# Mutating a minibinder against a DUF2690 domain-containing protein

The target is a DUF2690 domain-containing protein from Streptomyces.

Target sequence: MFTAMPYVRESAAGPTVAPPGCRGAACDGEDPESQGCTTPGTDFGAVAEAAFPGGARMEIRHSAHCGALWARVWLAQDRDRIELRVPGRPTRQAVVRDRHDADGYVCTRMTGGAPEGAEACLLPADGGPERCFTA

Starting binder: MKRFFVHSDVGDILVNMEVEDDKLHVKVINDRNNYKEVILPFKDGAVAEVEFDGYRYIIRVEGDRVRVTMLDADGKVLLEEEAEQLN

This is the structural model for those sequences.
Amino acid sequence: MFTAMPYVRESAAGPTVAPPGCRGAACDGEDPESQGCTTPGTDFGAVAEAAFPGGARMEIRHSAHCGALWARVWLAQDRDRIELRVPGRPTRQAVVRDRHDADGYVCTRMTGGAPEGAEACLLPADGGPERCFTA
Amino acid sequence: MKRFFVHSDVGDILVNMEVEDDKLHVKVINDRNNYKEVILPFKDGAVAEVEFDGYRYIIRVEGDRVRVTMLDADGKVLLEEEAEQLN
């Protein structure tokens, strides 16, 4: 199919990238995948990582395409909470709701911003001390 | 109970594994938490293959450790790692 279509932004020739669904503060509370912030060929990924006692692993992730951050955890325990804290912005929290979540990934929604000073925390369900790391 | 994992940024895949009753229980989990399971003997030389989410996985028990190979649809190796042991 090589005839020009009325609207084609998704052609596969080279690194052609659709615009993000949001940028910066407009991403607040949005899901990274639904907004195109994890589109292959765009600049996104972990900017900081931590391993916690108990086995949980967490990342602070950033999309330059969207100008936004989120936290992602795996190997967490049922009912653990995670938080993303970006200076000057509301805290984003997510809960490991059940064993299905605990077996896989749990992400906060996004906060617009740059990585500098961002903090992610694990808040253990068993009432142990929160543990945090920064970008 | 021995647990192993591989986390792959290629495709955002988690391979989560537990040893129970001398068997390795393997879940291959994507970033939407859909998954596919396979069970193989936890015994040196045991091998299983699973296809999930457009990739092929070879799970190989080597001694008391586990190796995971991730391949694309064309059979190209995208990742091959010894799984990290949690406990």
């Amino acid at each position: 199919m090589f005839t020009a279509m009325p609207y084609v932004r998704e052609s596969a020739a080279g690194p052609t990238v659709a615009p993000p669904g949001c940028r910066g503060a407009a991403c607040d509370g949005e899901d990274p995948e639904s907004q195109g912030c994890t589109t292959p060929g765009t600049d996104f990924g972990a900017v900081a990582e931590a391993a916690f006692p108990g086995g949980a692993r967490m990342e602070i992730r950033h999309s330059a395409h969207c100008g936004a951050l989120w936290a992602r955890v795996w190997l967490a325990q049922d009912r653990d909470r995670i938080e993303l804290r970006v200076p000057g912005r509301p805290t984003r929290q997510a809960v490991v709701r059940d064993r299905h979540d605990a077996d896989g990934y749990v992400c906060t929604r996004m906060t617009g911003g740059a990585p500098e000073g961002a903090e992610a925390c694990l808040l253990p369900a068993d009432g142990g001390p929160e543990r945090c790391f920064t970008a | 109970m021995k647990r192993f994992f591989v986390h792959s940024d290629v495709g955002d895949i988690l391979v989560n594994m537990e040893v129970e009753d001398d068997k390795l229980h393997v879940k291959v989990i994507n970033d939407r938490n859909n998954y596919k399971e396979v069970i193989l003997p936890f015994k040196d030389g045991a091998v299983a293959e699973v296809e999930f989410d457009g990739y092929r996985y070879i799970i190989r028990v080597e001694g008391d450790r586990v190796r995971v190979t991730m391949l694309d649809a064309d059979g190209k190796v995208l990742l091959e790692e010894e799984a990290e042991q949690l406990n």

All structures and effects on binding here come from computer predictions of the interface, not from measurements.

## 1. H7→Q/D31→N

Binder H7, on the first strand, lies against target W74 and Y105 and hydrogen-bonds to R72 and Y105, while binder loop residue D31 only grazes Y105. The double mutation likely favors complex formation, and both changes are carried forward. Q7 keeps all but the R72 bond, and N31 settles against Y105. Neutral amides may suit this aromatic patch, though neither can be credited alone.

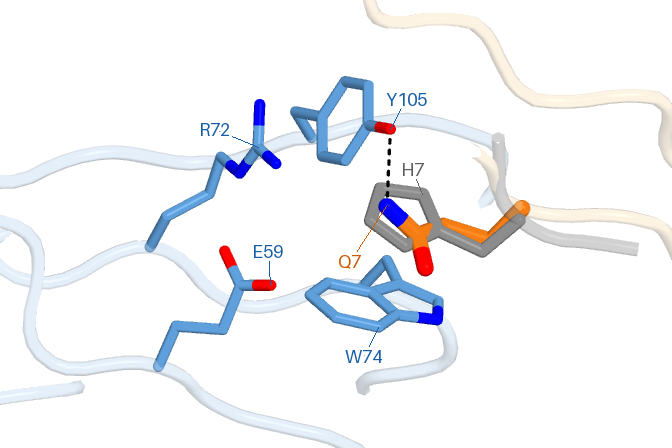
H7→Q, with the old side chain in gray, the new one in orange, and target E59, R72, W74 and Y105 in blue. Throughout, dashed lines are the polar contacts of just the one model drawn; the text follows the consensus of the predictions, so the two can differ.

## 2. I29→V

Binder I29, on the third strand, rests on target D103 and G104. With valine, the binder is predicted to grip the target about as well, so I29 stays. The shorter side chain hardly reaches either residue, and binder N31 leaves target Y105. A little lost packing seems tolerable here.

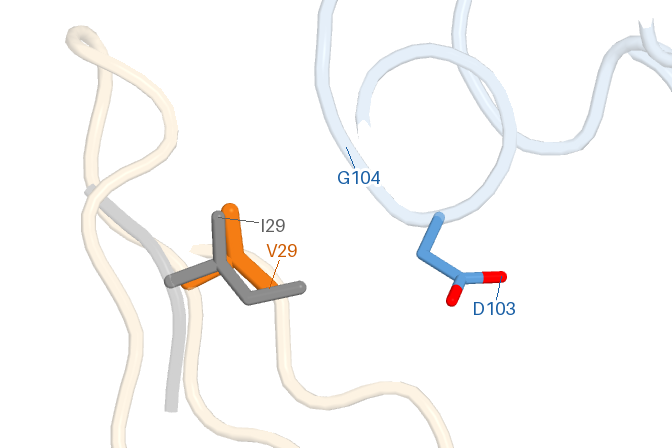
I29→V beside target D103 and G104.

## 3. Q7→D

Binder Q7 sits against target W74 and Y105, hydrogen-bonding to the latter. For the aspartate mutant, modelled binding shows a loss relative to the best design so far. D7 keeps the hydrogen bond and the W74 contact but no longer packs against Y105, and its negative charge approaches target E59. Repulsion is a likely cause, together with binder D9 losing its salt bridges to target R61 and R72.

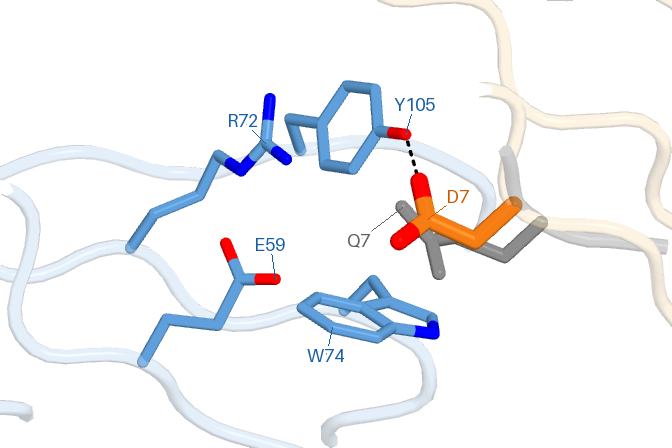
Q7→D among target E59, R72, W74 and Y105.

## 4. Q7→Y

The same glutamine, next to target W74 and Y105, now becomes tyrosine. The computed verdict is worse binding. Y7 contacts both rings and trades the Y105 hydrogen bond for bonds to target E59 and R72. Binder K27 gains packing against target D103, but binder N31 loses its hold on Y105. The bulky ring may disturb the local fit more than its new bonds repay.

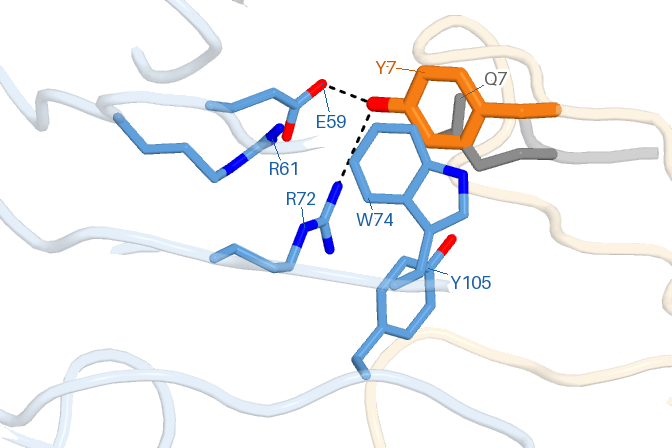
Q7→Y with target E59, R61, R72, W74 and Y105.

## 5. Y35→E

Binder Y35, on the fourth strand, leans on H100 in a target helix. After Y35→E, the expected affinity is about the same, and tyrosine is retained. E35 scarcely meets H100, while binder D12 gains a salt bridge to target R61 and binder N31 a hydrogen bond to target R72. Either the ring contributes little or these gains offset its removal.

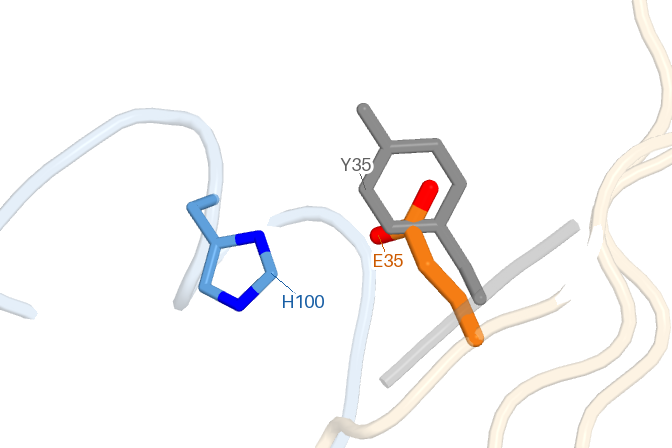
Y35→E next to target H100.

## 6. R32→M

Binder loop residue R32 lies along E33, in a target helix, and forms a salt bridge with it. Introducing methionine lowers the predicted affinity. M32 still touches E33 but cannot pair with its charge, which probably explains the loss. The backbone hydrogen bond from binder I13 to target Y105 also disappears.

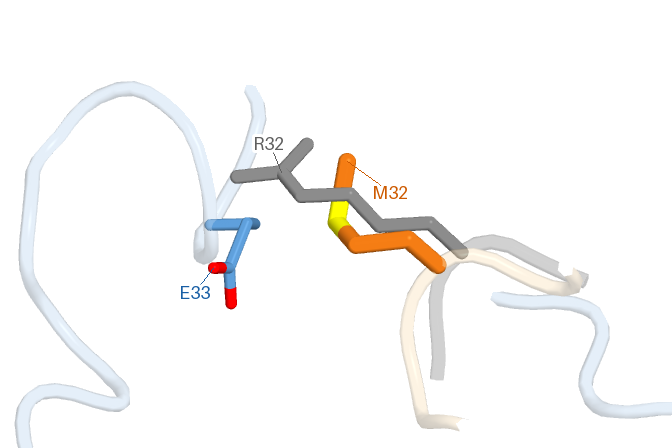
R32→M beside target E33.

## 7. R32→Y/Y35→T

This mutant replaces both the binder arginine paired with target E33 and the tyrosine resting on target H100. The combination likely disfavors complex formation. Y32 touches and hydrogen-bonds to E33, while T35 hardly reaches H100. A neutral hydrogen bond may be a poor substitute for the salt bridge, although the two mutations are not separated.

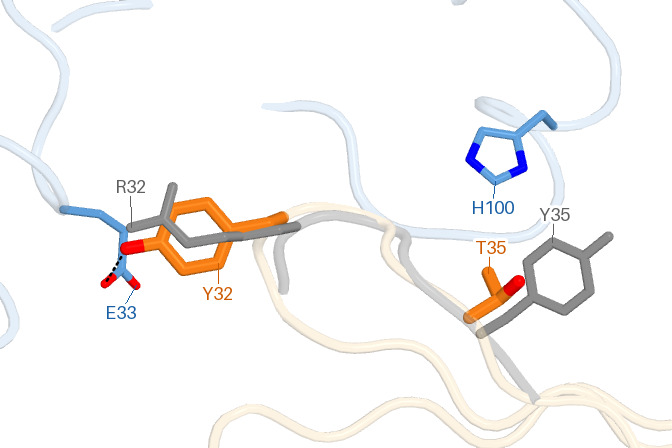
R32→Y/Y35→T with target E33 and H100.

## 8. D12→I/I29→H

Binder loop residue D12 forms a salt bridge with target R72, and binder I29 covers target D103 and G104. With both mutations, the modelled grip is weaker. I12 gives up the bridge and meets target T38, while H29 keeps the packing and bonds to the D103 backbone. The binder shifts, and its N33 loses a hydrogen bond to the target Y105 backbone. The lost bridge or the shift could be responsible.

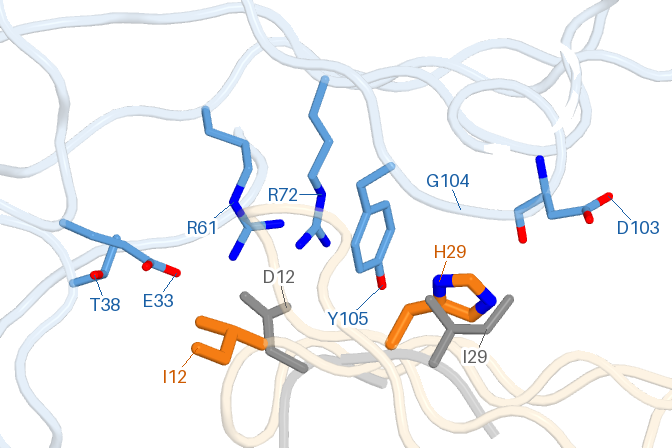
D12→I/I29→H with target E33, T38, R61, R72, D103, G104 and Y105.

## 9. K27→E

Binder K27, on the third strand, makes a salt bridge with target D103. Predicted binding for the glutamate mutant falls far below that of the best design so far. E27 places one carboxylate close to another, so the large penalty probably comes from turning an attraction into a repulsion.

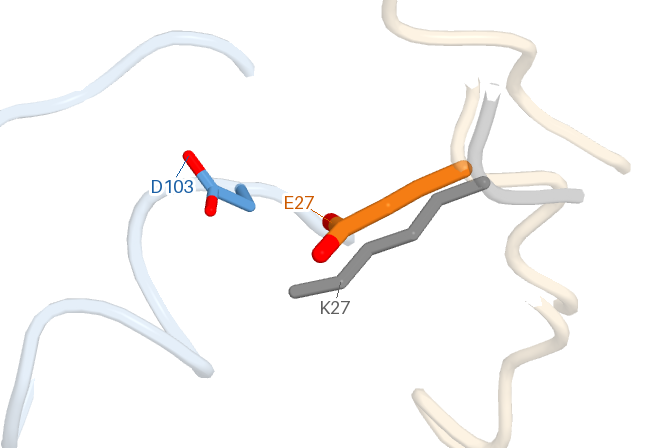
K27→E beside target D103.

## 10. I13→M

Binder I13, on the second strand, hydrogen-bonds through its backbone to target Y105. For methionine the prediction is no real difference, and isoleucine remains. M13 only brushes Y105, without that bond, suggesting that neither the bond nor the branched side chain is decisive.

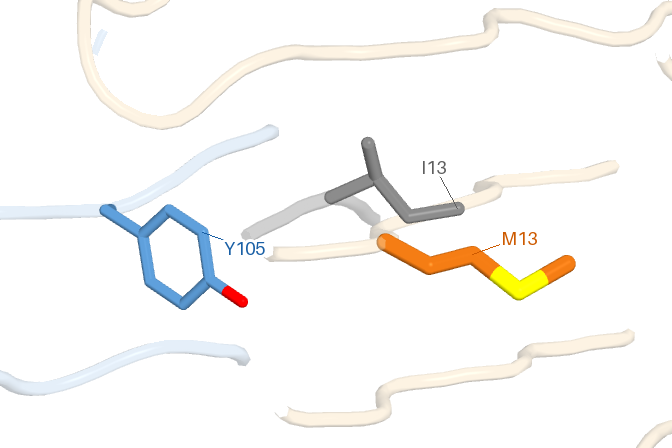
I13→M near target Y105.

## 11. R32→L

Leucine replaces binder R32, the charged partner of target E33. After this mutation, the computed affinity is lower. Like methionine, L32 stays against E33 without a salt bridge, which supports the inference that nonpolar contact cannot replace the positive charge.

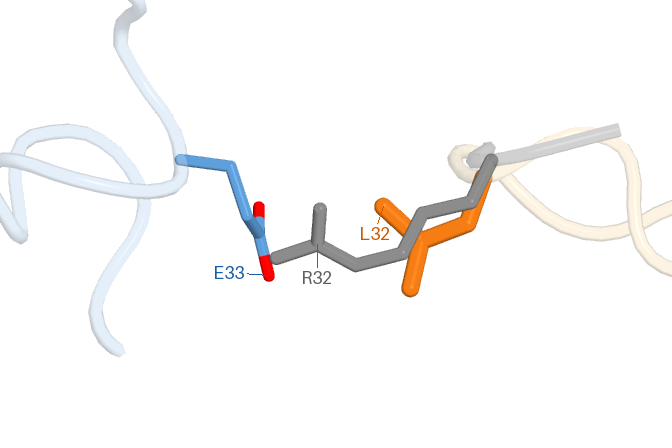
R32→L next to target E33.

## 12. F5→E/Q7→Y

On the binder's first strand, F5 nestles against target R57, W74 and L75, and Q7 against W74 and Y105. Introducing both mutations sharply lowers the expected affinity. The binder can no longer be placed reliably, so its new contacts are unknown. Q7→Y alone costs less, suggesting that F5→E adds to the damage, perhaps by putting a charge against a largely nonpolar patch.

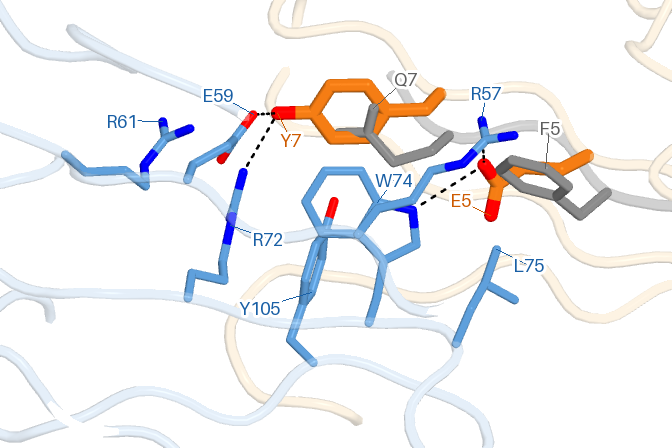
F5→E/Q7→Y with target R57, E59, R61, R72, W74, L75 and Y105.

## 13. E18→R

Binder E18, on the second strand, has no consistent contact with the target. Reversing its charge likely favors complex formation, and this mutant becomes the best design so far. R18 has no lasting target partner either, so the contacts do not explain the gain.

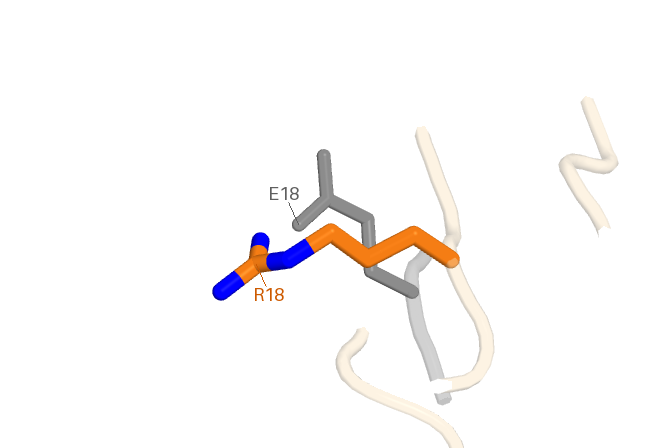
E18→R, with no target residue near enough to be drawn.

## 14. Q7→L/E84→D

Binder Q7 touches target W74 and Y105 and hydrogen-bonds to Y105, while binder E84, on the eighth strand, pairs with target R57. The double mutant is predicted to hold the target far less well. L7 keeps the packing but cannot make the hydrogen bond, and the shorter D84 loses R57. Binder D9 also loses its bridges to target R61 and R72. These polar losses probably add up, but each mutation's share is unknown.

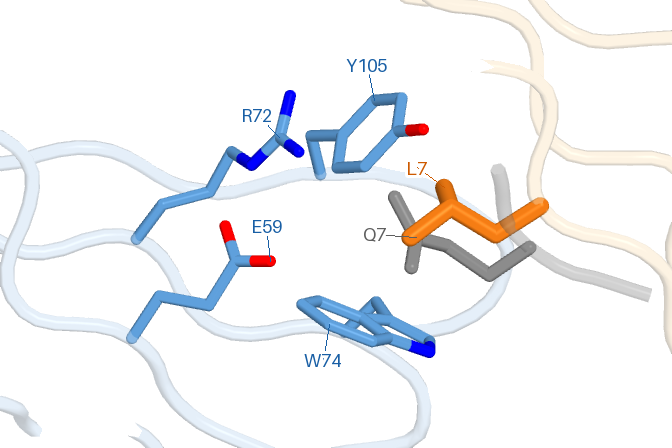
Q7→L among target E59, R72, W74 and Y105.

## 15. Y35→F

This mutation removes the hydroxyl from binder Y35, which rests on target H100. Modelled binding is on a par with the best design so far, so Y35 stays. F35 makes the same contact, and the hydroxyl appears dispensable.

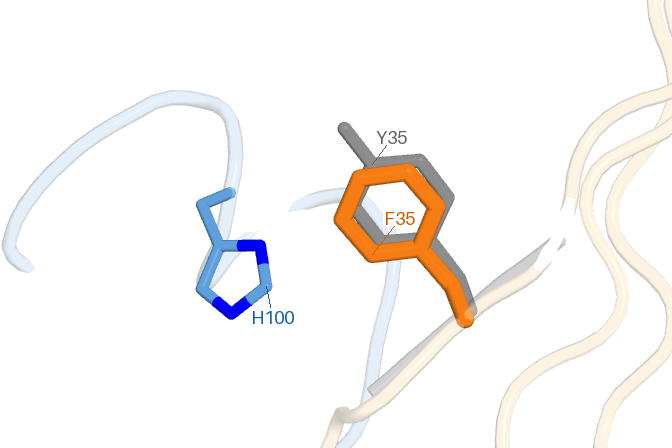
Y35→F beside target H100.

## 16. Y57→F

Binder Y57, on the sixth strand, makes no persistent contact with the target. For phenylalanine the computed verdict is far better binding, and the mutation is kept. F57 does not engage the target either, and binder N31 loses a hydrogen bond to target E33. The contacts leave this gain unexplained, although an effect on the binder's own fold is conceivable.

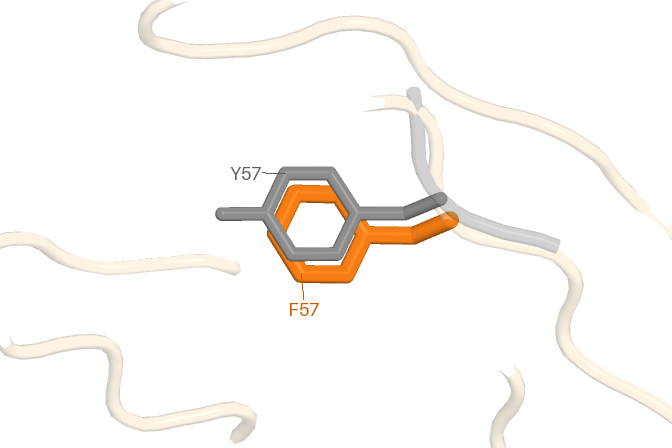
Y57→F, with no target residue close enough to appear.

## 17. K27→M/R32→K

Binder K27 and R32 form salt bridges with target D103 and E33, respectively. After both mutations, the predicted affinity is lower. K32 preserves its bridge, whereas M27 merely rests against D103, and binder N31 comes away from target Y105. A cost from losing the charge at position 27 would fit K27→E, but this pair does not isolate it.

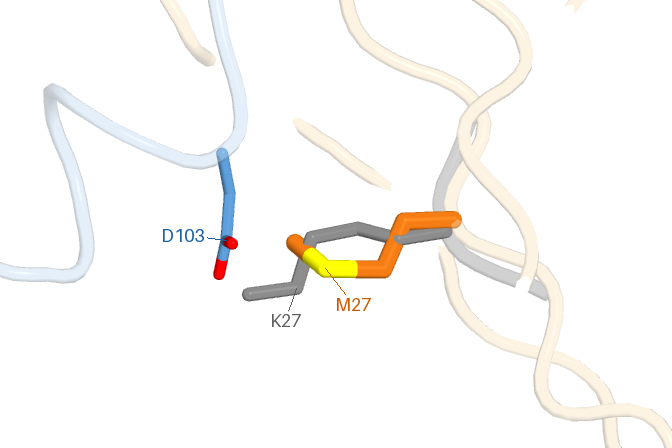
K27→M next to target D103.

## 18. R32→V

Valine replaces binder R32, which pairs with target E33. Introducing it greatly lowers the expected affinity. V32 hardly reaches E33, binder Q7 loses its packing against target Y105, and binder D9 loses its bridges to target R61 and R72. Being short as well as uncharged, valine may give up the contact that methionine and leucine retain and loosen the wider interface.

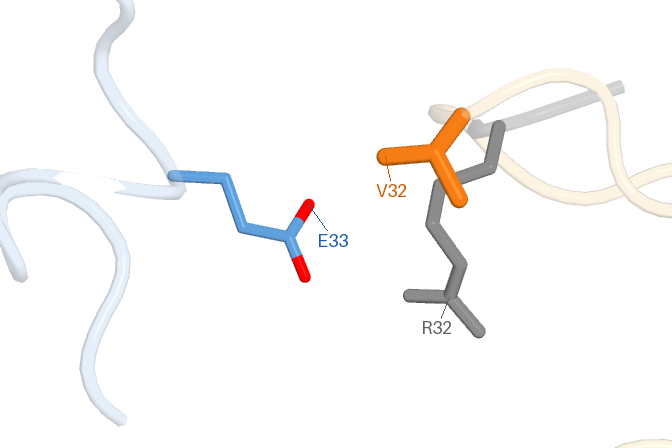
R32→V beside target E33.

## The resulting design and what the target wants

The best design overall carries H7→Q/E18→R/D31→N/Y57→F and is predicted to bind far better than the starting binder.

Final binder: MKRFFVQSDVGDILVNMRVEDDKLHVKVINNRNNYKEVILPFKDGAVAEVEFDGYRFIIRVEGDRVRVTMLDADGKVLLEEEAEQLN

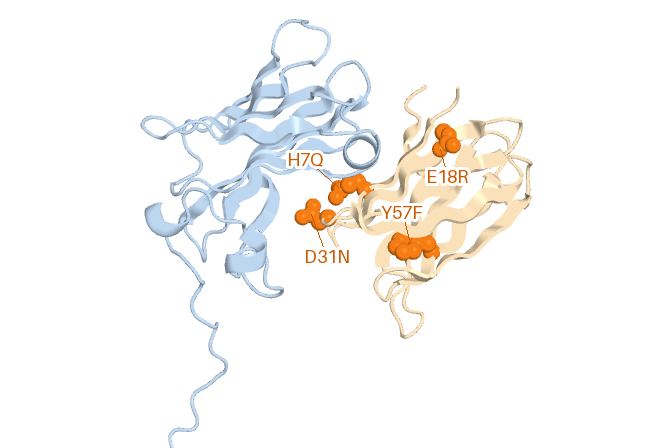
The whole final complex, with the target in pale blue, the binder in pale orange, and side chains that differ from the start as orange spheres.

The predictions favor positive side chains at binder positions 27 and 32, facing target D103 and E33. Acidic binder residues complement the target's arginines: D9 meets R61 and R72, D12 meets R72, and E84 meets R57, though none is tested alone.

Around target W74, L75 and Y105, the favored design combines nonpolar packing from binder F5, L14 and L86 with the neutral amides Q7 and N31. The predictions also favor R18 and especially F57 in the binder, for reasons the contacts do not reveal. There is some latitude elsewhere in the binder, where I13→M, I29→V, Y35→E and Y35→F each make little difference.

The changes to avoid in the binder are an acid at position 27, an uncharged residue at 32, and aspartate or tyrosine at 7. Glutamate at position 5 also looks unfavorable, although that evidence comes from a double mutant.